# Binder substitutions across a helix-and-strand face of EPN93_19390

## The target surface and the starting interface

The binder covers a face of the UPF0235 protein EPN93_19390, from an unclassified member of the Spirochaetota, where a helix lies beside neighbouring strands. The helix presents Asp95, Leu98, Lys99, Leu101, Thr102 and Glu106. The strands contribute Asp22, Ile36, Glu37, Ala40, Arg41 and Ile42, and a short loop carries Glu38 and Ser39. The surface is therefore a greasy centre ringed by charge, much of it acidic.

Target sequence: MSYGIWMSAGYCMESKQISRIDIRVAPKSSQSKIVIEESARIKVFVNSPPADGKANAECIRLMARALDISKSRIEIEKGASARTKRIAITGLTTDEILKRLTHHVESSR

The binder is an antibody Fv. Residues are numbered sequentially along each chain as shown, not by an antibody scheme.

Starting design, VH and VL: VH: QVQLVQSGAEVKKPGASVKVSCKASGFNLTNYVIHWVRQAPGQRLEWMGWINFKDGKTIYDAKFQGRVTITRDTSASTAYMELSSLRSEDTAVYYCARIGNGFIVKQVWGQGTLVTVSS VL: DIVMTQSPDSLAVSLGERATINCKSSQSVLVSDINANALAWYQQKPGQPPKLLIYWASLRASGVPDRFSGSGSGTDFTLTISSLQAEDVAVYYCKQNNNLPTFGGGTKVEIK

A model of the two together, with the target as the first chain:
Amino acid sequence: MSYGIWMSAGYCMESKQISRIDIRVAPKSSQSKIVIEESARIKVFVNSPPADGKANAECIRLMARALDISKSRIEIEKGASARTKRIAITGLTTDEILKRLTHHVESSR
Amino acid sequence: QVQLVQSGAEVKKPGASVKVSCKASGFNLTNYVIHWVRQAPGQRLEWMGWINFKDGKTIYDAKFQGRVTITRDTSASTAYMELSSLRSEDTAVYYCARIGNGFIVKQVWGQGTLVTVSS
Amino acid sequence: DIVMTQSPDSLAVSLGERATINCKSSQSVLVSDINANALAWYQQKPGQPPKLLIYWASLRASGVPDRFSGSGSGTDFTLTISSLQAEDVAVYYCKQNNNLPTFGGGTKVEIK
Repeated sequence: MSYGIWMSAGYCMESKQISRIDIRVAPKSSQSKIVIEESARIKVFVNSPPADGKANAECIRLMARALDISKSRIEIEKGASARTKRIAITGLTTDEILKRLTHHVESSR
Repeated sequence: QVQLVQSGAEVKKPGASVKVSCKASGFNLTNYVIHWVRQAPGQRLEWMGWINFKDGKTIYDAKFQGRVTITRDTSASTAYMELSSLRSEDTAVYYCARIGNGFIVKQVWGQGTLVTVSS
Repeated sequence: DIVMTQSPDSLAVSLGERATINCKSSQSVLVSDINANALAWYQQKPGQPPKLLIYWASLRASGVPDRFSGSGSGTDFTLTISSLQAEDVAVYYCKQNNNLPTFGGGTKVEIK
């Protein structure tokens, strides 16, 4: 498929690229970290309780650190009150997200 | 430095069992899943199963269910694979591997253990 | 389970020329949570365990030369060696990891 190229070449920027992934959040954990499961699902452990958006805020901070981007480029698009969340990430392709997450997991031991 | 070291080659008769060991050094096994993969001469790689070192849970491929047992000894940093009721078609090199949890972490493969089953 | 079919079974290529290896899966290997294909390529030389080359269909593993590239989606995947070197003589395997892992039958690459 050759579609996906931008027809407005002067306007197509990496910062306008929006990529979407689903993650699973485990609140009230003893650890604050990202784990990629054997099924390739992304699980995010947060210390924060699920109440008052605290788990969501910690999740965004963890993802921003793992992806080496600002928090403002990460949005919970669906599932704000659910364990499974759809995350919209501005300015990275899916391949870039996978590379950065892999590097993060390798670096955290 | 990071490595998986397997026990030596074995020769077995049909109907016997074999137990291959896989010892880790240079890393902490408790946060990993160890896979077992075999390869008969001239044939494709064949996944057998894995064990999660944290809780000892295992999953086996259907073709080995009932004949394979994968275990761990956390204090010895060692995984084991036992295959029973051996047949000549079980002649293969058996590998243990840390090949990632659906993501690609630096993979570690054992050197392989040749198991020969002959009458 | 997901059957992986490689073609060709063997391939002879002159030094410096392009080698192309195909892999087809019997069903999708897409992991929808991350919108990526759980497809890897391995190189195996005699007497050695497999070495990871490509993961997520297109990402090169650390230390793998630029001449190795992976592409494809859905059920059809390709490993390309853009300029074959003597050290690339090996058997190449695809593997899916969307379900219980399964390997392709292998493609032997030789110097013509």

In the starting model, VH Val33, His35 and Asn101 meet target Glu38, while VH Phe103 packs against Ile36. VL Asp33 lies beside Asp22, VL Ile34 and Trp56 cover Leu98 and its neighbours, and VL Leu59 reaches Asp95, Leu98 and Lys99. Structures and outcomes alike are computed: no binding has been measured, and every effect described here is a model's prediction. Each variant is built on the best design so far and replaces it only if predicted to bind better.

## CDR-H1 and the edge of CDR-L2

The first variant combines VH His35Lys, in CDR-H1, with VL Tyr55Gln, in the framework beside CDR-L2. Judged against the best design so far, here the starting design, its predicted hold on the target is far looser, and the starting design stands. His35 hydrogen-bonds to Glu38, and Tyr55 lightly touches Lys99 and Thr102. The model places neither replacement reliably, so the contacts cannot explain the size of the fall.

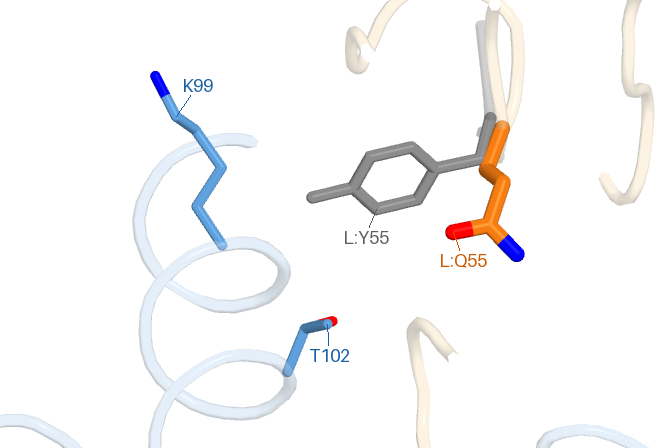
VL Tyr55Gln near target Lys99 and Thr102, with the variant laid onto the earlier design's pose; the old side chain is gray, the new one orange and the target's residues blue. Throughout, dashed lines are the polar contacts of just the one model drawn; a bond that most other predictions lack is treated as absent in the text.

## CDR-L1 beside Asp22

The next variant pairs VL Asp33Phe, in CDR-L1, with VL Asn98Val, in CDR-L3. Predicted affinity: no real departure from the best design so far, which is kept. Asp33 shares a backbone-to-backbone hydrogen bond with Asp22 but sets like charges close together. Phe33 keeps that bond and also packs against Ala40 and Arg41. Position 98 has no steady contact either way, and the bond from VH His35 to Glu38 disappears, a loss that may offset the relief of charge at position 33.

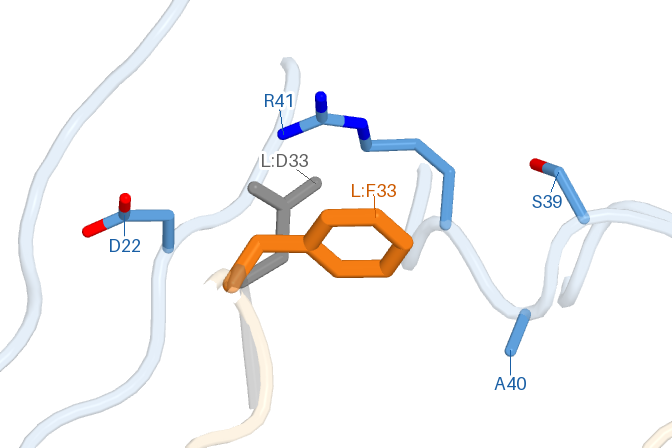
VL Asp33Phe, with target Asp22, Ser39, Ala40 and Arg41.

VL Asp33Phe returns, now joined by VL Val31Asn, two residues earlier in the same loop. If tested, this variant is expected to come out ahead of the best design so far, and both substitutions are carried forward. Val31 only grazes Ser39 and Ala40, whereas the side chain of Asn31 hydrogen-bonds to the backbone of Ser39. Phe33 keeps its backbone bond to Asp22 and packs on Ser39, Ala40 and Arg41. A polar side chain probably suits the exposed backbone at Ser39 better than valine does, though the pair does not isolate either effect.

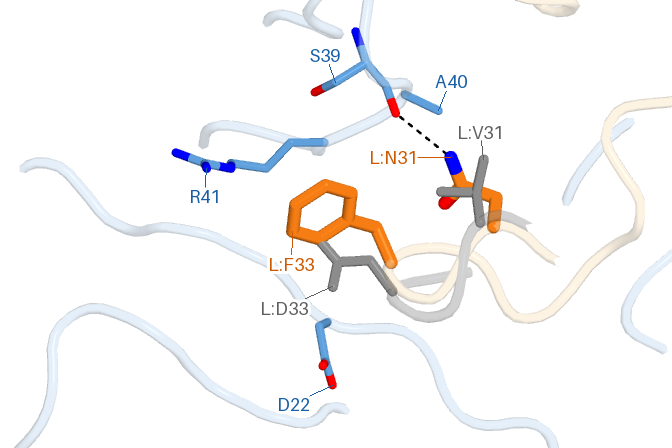
VL Asp33Phe and Val31Asn, with target Asp22, Ser39, Ala40 and Arg41.

## CDR-H3, CDR-H1 and CDR-L2 over the loop and helix

VH Asn101Tyr, in CDR-H3, is combined with VL Tyr55Phe. Judged against the best design so far, the variant's modelled grip is far looser, and neither substitution is kept. The side chain of Asn101 hydrogen-bonds to the backbone of Glu37 and packs on Glu38; Tyr101 retains only the packing. Phe55 has no steady contact, where Tyr55 lightly touches Thr102. Loss of the polar link to Glu37 is a plausible contributor, but the two changes are not separated.

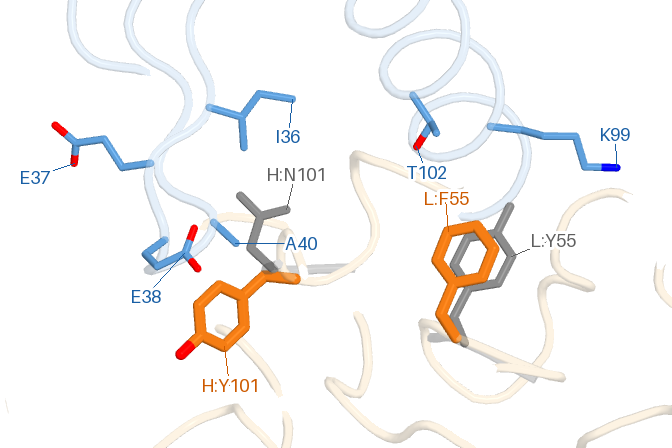
VH Asn101Tyr and VL Tyr55Phe, with target Ile36, Glu37, Glu38, Ala40, Lys99 and Thr102.

VH Val33Ile, in CDR-H1, accompanies VL Leu59Phe, in CDR-L2. Predicted affinity: a large decline from the best design so far, which remains in place. Ile33 still packs on Glu38, as Val33 does. Phe59 still meets Asp95 and Leu98 but loses Lys99. Elsewhere, VH Val105 no longer packs on Thr102, and VL Ser58 loses its hydrogen bond to Asp95. The bulkier side chains may disturb these neighbours, although the model cannot say which one is responsible.

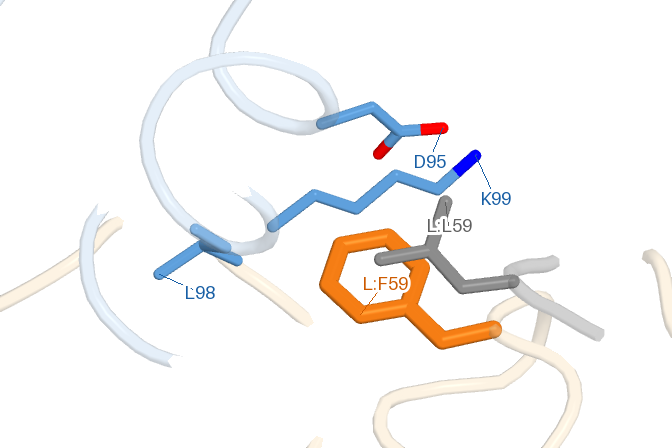
VL Leu59Phe, with target Asp95, Leu98 and Lys99.

## CDR-L1 and CDR-L2 across the strands and helix

The next variant changes both of the newer CDR-L1 residues, with VL Asn31Ser and VL Phe33Asn. If tested, it is expected to come out behind the best design so far, so Asn31 and Phe33 stay. Ser31 lightly touches Ala40 and lacks the bond to the Ser39 backbone. Asn33 keeps the backbone bond to Asp22 but loses the packing on Ser39, Ala40 and Arg41. The smaller side chains probably leave part of this surface uncovered.

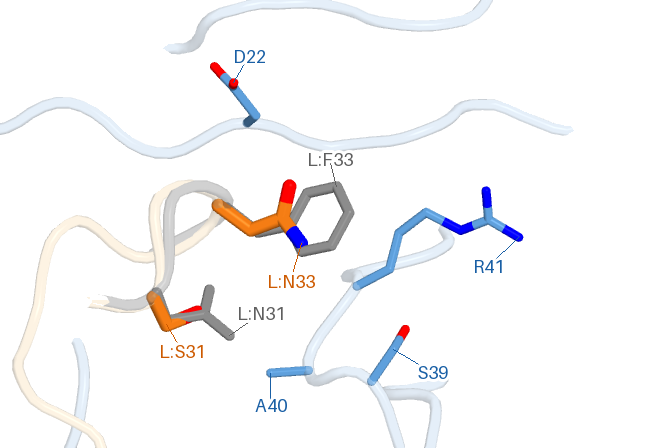
VL Phe33Asn and Asn31Ser, with target Asp22, Ser39, Ala40 and Arg41.

In CDR-L2, VL Trp56Gln is joined to VL Leu59Glu. Judged against the best design so far, this variant is predicted to hold the target far less firmly, and the original pair is retained. Trp56 packs on Ala40 and Leu98, and Leu59 on Asp95, Leu98 and Lys99. Neither replacement is placed with confidence. The likeliest reason is that polar and charged groups are poor substitutes for greasy ones over Leu98.

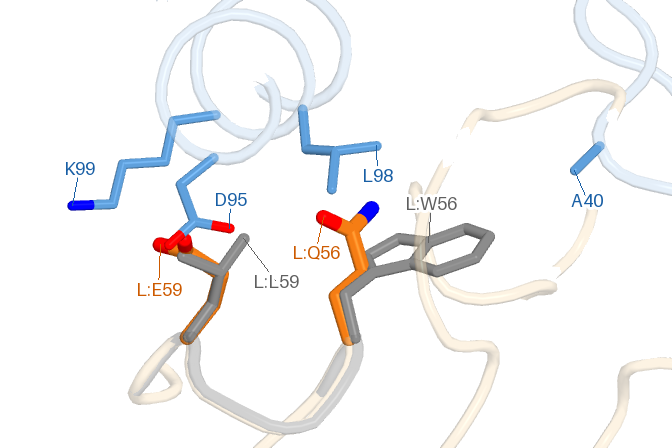
VL Leu59Glu and Trp56Gln near target Ala40, Asp95, Leu98 and Lys99, with the variant laid onto the earlier design's pose.

## The rim: CDR-H3 and CDR-L1

VH Lys106Tyr, late in CDR-H3, is paired with VL Ser32Tyr, in CDR-L1. Predicted affinity: a decline from the best design so far, which is unchanged. Position 106 makes only slight contact with Glu106 before and after, and position 32 only slight contact with Asp22. The modelled contacts therefore leave the decline unexplained.

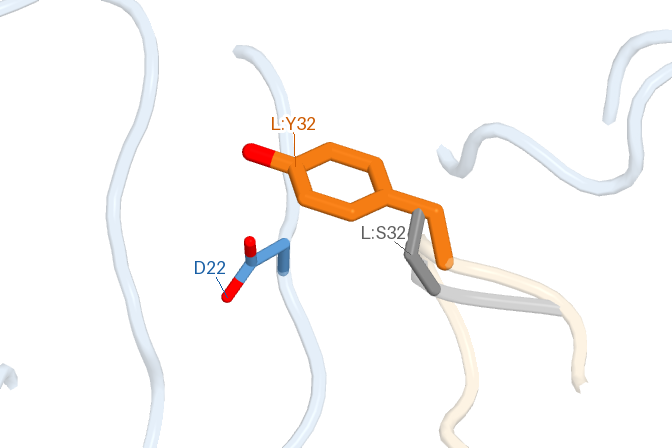
VL Ser32Tyr, with target Asp22.

VH Gly100Leu and VH Ile104Leu both fall in CDR-H3. If tested, this variant is expected to come out behind the best design so far, and neither leucine is adopted. Leu100 packs on Glu38, which Gly100 only brushes, and Leu104 packs on Glu106, whereas Ile104 lightly touches Arg109. Yet Asn101 loses its bond to the Glu37 backbone. The added greasy contact, made against acidic residues, may not repay that lost polar link.

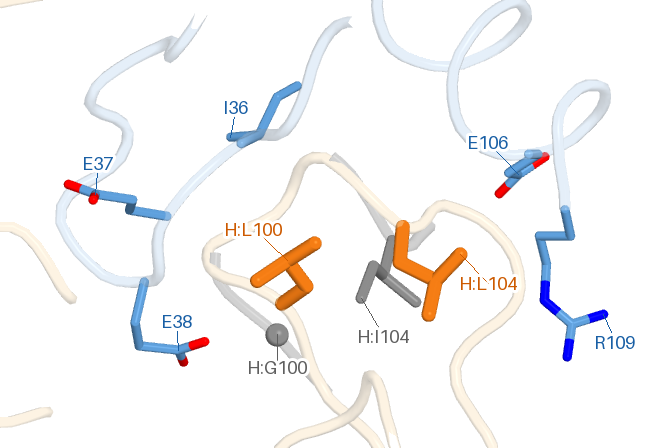
VH Ile104Leu and Gly100Leu, with target Ile36, Glu37, Glu38, Glu106 and Arg109.

## The light chain between Ile42 and Asp95

VL Ile34Val, in CDR-L1, comes with VL Ser58Arg, in CDR-L2. Judged against the best design so far, the variant's predicted hold is firmer, and both substitutions are carried forward. Val34 packs on Ile42 and Leu98 just as Ile34 does. At position 58, a hydrogen bond between Ser58 and Asp95 becomes a salt bridge from Arg58. Opposite charges offer a natural reason for the gain, but a contribution from Val34 cannot be excluded.

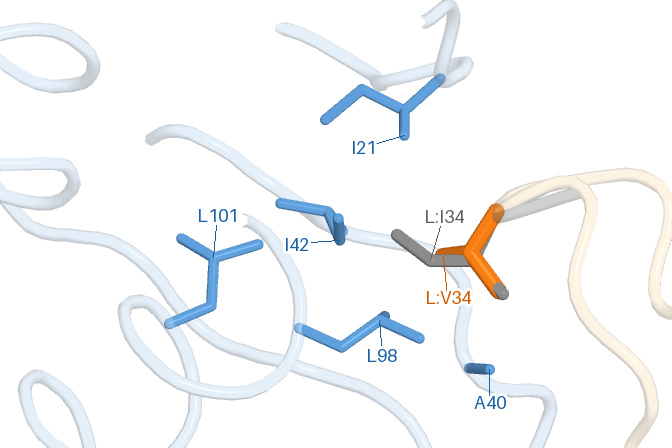
VL Ile34Val, with target Ile21, Ala40, Ile42, Leu98 and Leu101.

## CDR-L3 and CDR-H3 between Glu38 and Glu106

VH Lys57Glu, in CDR-H2, is tried with VL Asn97Gln, in CDR-L3. Predicted affinity: no departure from the best design so far, which is retained without either change. Neither Lys57 nor Glu57 has a steady target contact. Asn97 has none either, but the longer Gln97 hydrogen-bonds to Glu38. That new bond brings no visible net benefit in this combination.

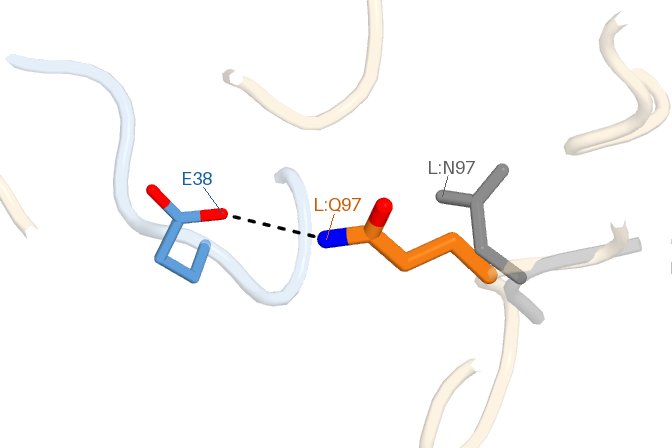
VL Asn97Gln, with target Glu38.

VL Asn97Gln appears again, this time beside VH Val105Thr, in CDR-H3. If tested, the variant is expected to come out ahead of the best design so far, and both substitutions are carried forward. Gln97 again bonds to Glu38. Val105 packs on Thr102, while Thr105 instead hydrogen-bonds to Glu106 through both its backbone and its side chain. Asn101 also gains a bond to the Ile36 backbone, and Tyr55 packs on Thr102. Swapping a greasy side chain for a polar one beside an acid probably helps, though the gain belongs to the pair.

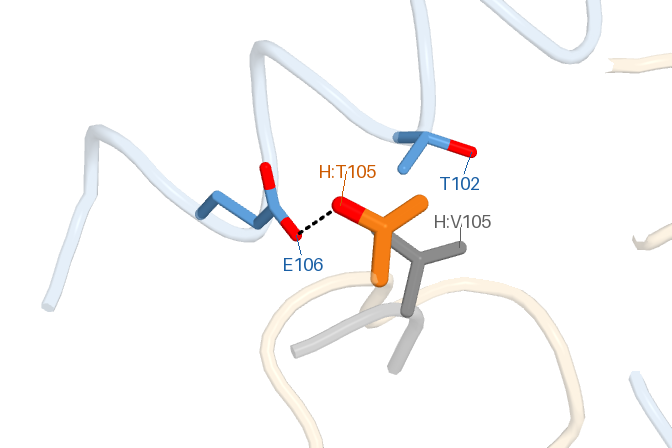
VH Val105Thr, with target Thr102 and Glu106.

VH Asn101Arg and VH Ile104Leu change CDR-H3 together. Judged against the best design so far, the modelled hold is looser, and Asn101 and Ile104 remain. Asn101 now bonds to the backbones of both Ile36 and Glu37; Arg101 makes neither bond and packs only on Glu38. Leu104 gains packing on Val105 and Glu106, but VH Phe103 loses Leu101 and Thr102. The missing backbone bonds may outweigh any attraction between arginine and the nearby acids.

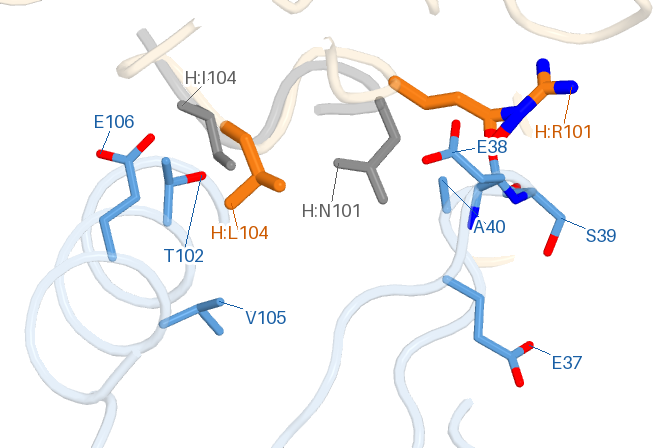
VH Asn101Arg and Ile104Leu, with target Glu37, Glu38, Ser39, Ala40, Thr102, Val105 and Glu106.

## Asn101 with CDR-L2 and CDR-L1

VH Asn101His is combined with VL Arg58Tyr. Predicted affinity: a large decline from the best design so far, which is kept. His101 packs on Ile36, Glu38 and Ala40 but makes neither backbone bond. Tyr58 only skims Asp95, where Arg58 forms a salt bridge. Both changes exchange a specific polar interaction for looser contact, which may account for the drop without dividing it between them.

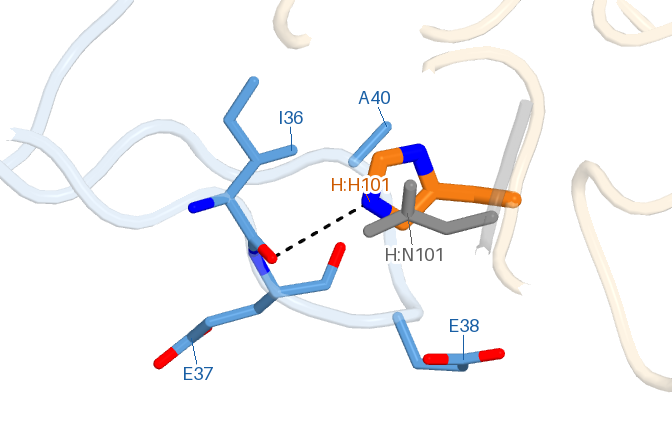
VH Asn101His, with target Ile36, Glu37, Glu38 and Ala40.

VH Asn101Lys is joined to VL Phe33Glu. If tested, the variant is expected to come out far behind the best design so far, and neither substitution is taken up. Lys101 packs on Glu37 but loses both side-chain bonds to the strand backbone. Glu33 keeps the backbone bond to Asp22 and forms a salt bridge with Arg41, yet it also packs against acidic Asp22. VH Phe103 loses Ile36, Leu98 and Leu101. That lost greasy packing is a reasonable suspect, despite new contacts elsewhere in CDR-H3.

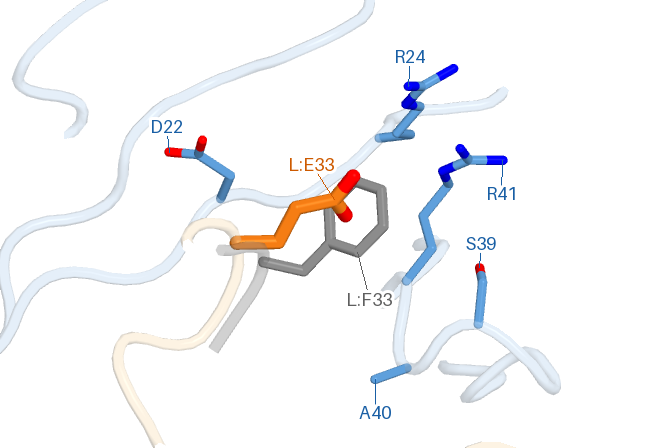
VL Phe33Glu, with target Asp22, Arg24, Ser39, Ala40 and Arg41.

## CDR-L2 on the helix

VL Arg58Gln and VL Leu59Phe alter neighbouring residues. Judged against the best design so far, the variant is predicted to hold the target far less firmly, so Arg58 and Leu59 stay. Gln58 still hydrogen-bonds to Asp95 but cannot form the salt bridge. Phe59 packs on the same three residues as Leu59: Asp95, Leu98 and Lys99. The lost charge pairing may contribute, but the contacts do not account for so large a fall.

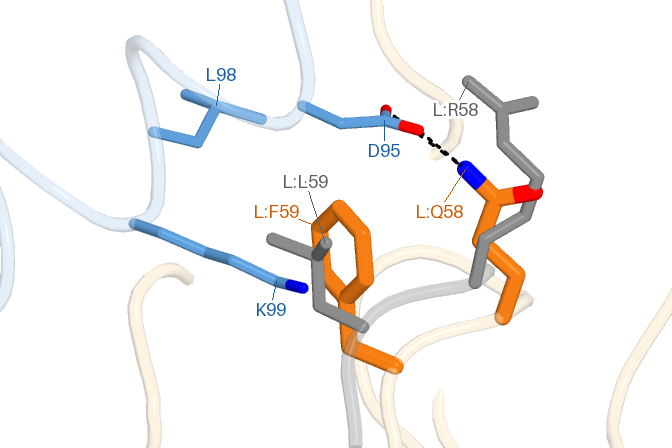
VL Leu59Phe and Arg58Gln, with target Asp95, Leu98 and Lys99.

VL Trp56Phe and VL Leu59Pro also fall within CDR-L2. Predicted affinity: a decline from the best design so far, which keeps Trp56 and Leu59. Phe56 packs on Leu98 but no longer on Ala40; Pro59 packs on Asp95 but loses Leu98 and Lys99. Arg58 gains packing on Asp95. The smaller side chains probably cover less of the greasy helix face.

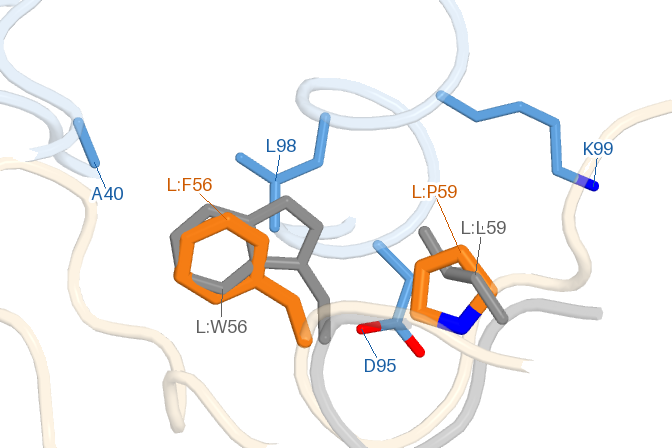
VL Leu59Pro and Trp56Phe, with target Ala40, Asp95, Leu98 and Lys99.

## The final design

The best design overall carries VH Val105Thr with VL Val31Asn, Asp33Phe, Ile34Val, Ser58Arg and Asn97Gln. It is predicted to bind far better than the starting design, and the model is confident of its interface.

Final design, VH and VL: VH: QVQLVQSGAEVKKPGASVKVSCKASGFNLTNYVIHWVRQAPGQRLEWMGWINFKDGKTIYDAKFQGRVTITRDTSASTAYMELSSLRSEDTAVYYCARIGNGFITKQVWGQGTLVTVSS VL: DIVMTQSPDSLAVSLGERATINCKSSQSVLNSFVNANALAWYQQKPGQPPKLLIYWARLRASGVPDRFSGSGSGTDFTLTISSLQAEDVAVYYCKQQNNLPTFGGGTKVEIK

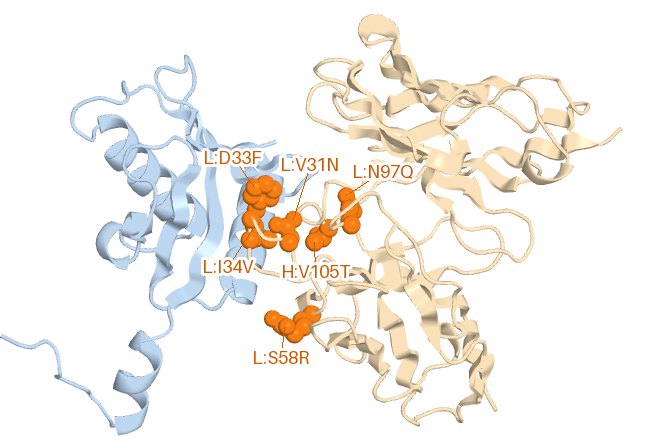
The whole final complex, with the target pale blue, the binder pale orange and the side chains that differ from the start shown as orange spheres.

## What this surface asks of a binder

The predictions favor a greasy centre with polar groups matched to its edges. Over Leu98, VL Trp56 and Leu59 appear to need their original large and medium greasy side chains. Every replacement tried there accompanies a decline, although always alongside another change, and Phe59 falls even where its contacts persist. VL position 34 accepts valine in place of isoleucine.

At the strand edge, VH Asn101 looks hardest to replace. Tyrosine, arginine, histidine and lysine all lose its side-chain bonds to the target backbone, and all four variants decline, each with a second substitution present. In CDR-L1, the predictions favor Asn31 for the Ser39 backbone and an aromatic residue at position 33. An acid at 33 sits poorly beside Asp22, even when it can pair with Arg41.

The acidic rim favors complementary partners: arginine at VL 58 for Asp95, threonine at VH 105 for Glu106, and glutamine at VL 97 for Glu38. The support for glutamine is weaker, since it is level in one pairing and ahead in another. What to avoid is extra greasy bulk in CDR-H3 at the expense of Asn101's bonds, and the loss of positive charge at VL 58. Because the substitutions are always tested in pairs, these remain preferences of the model, and single changes would be needed to separate them.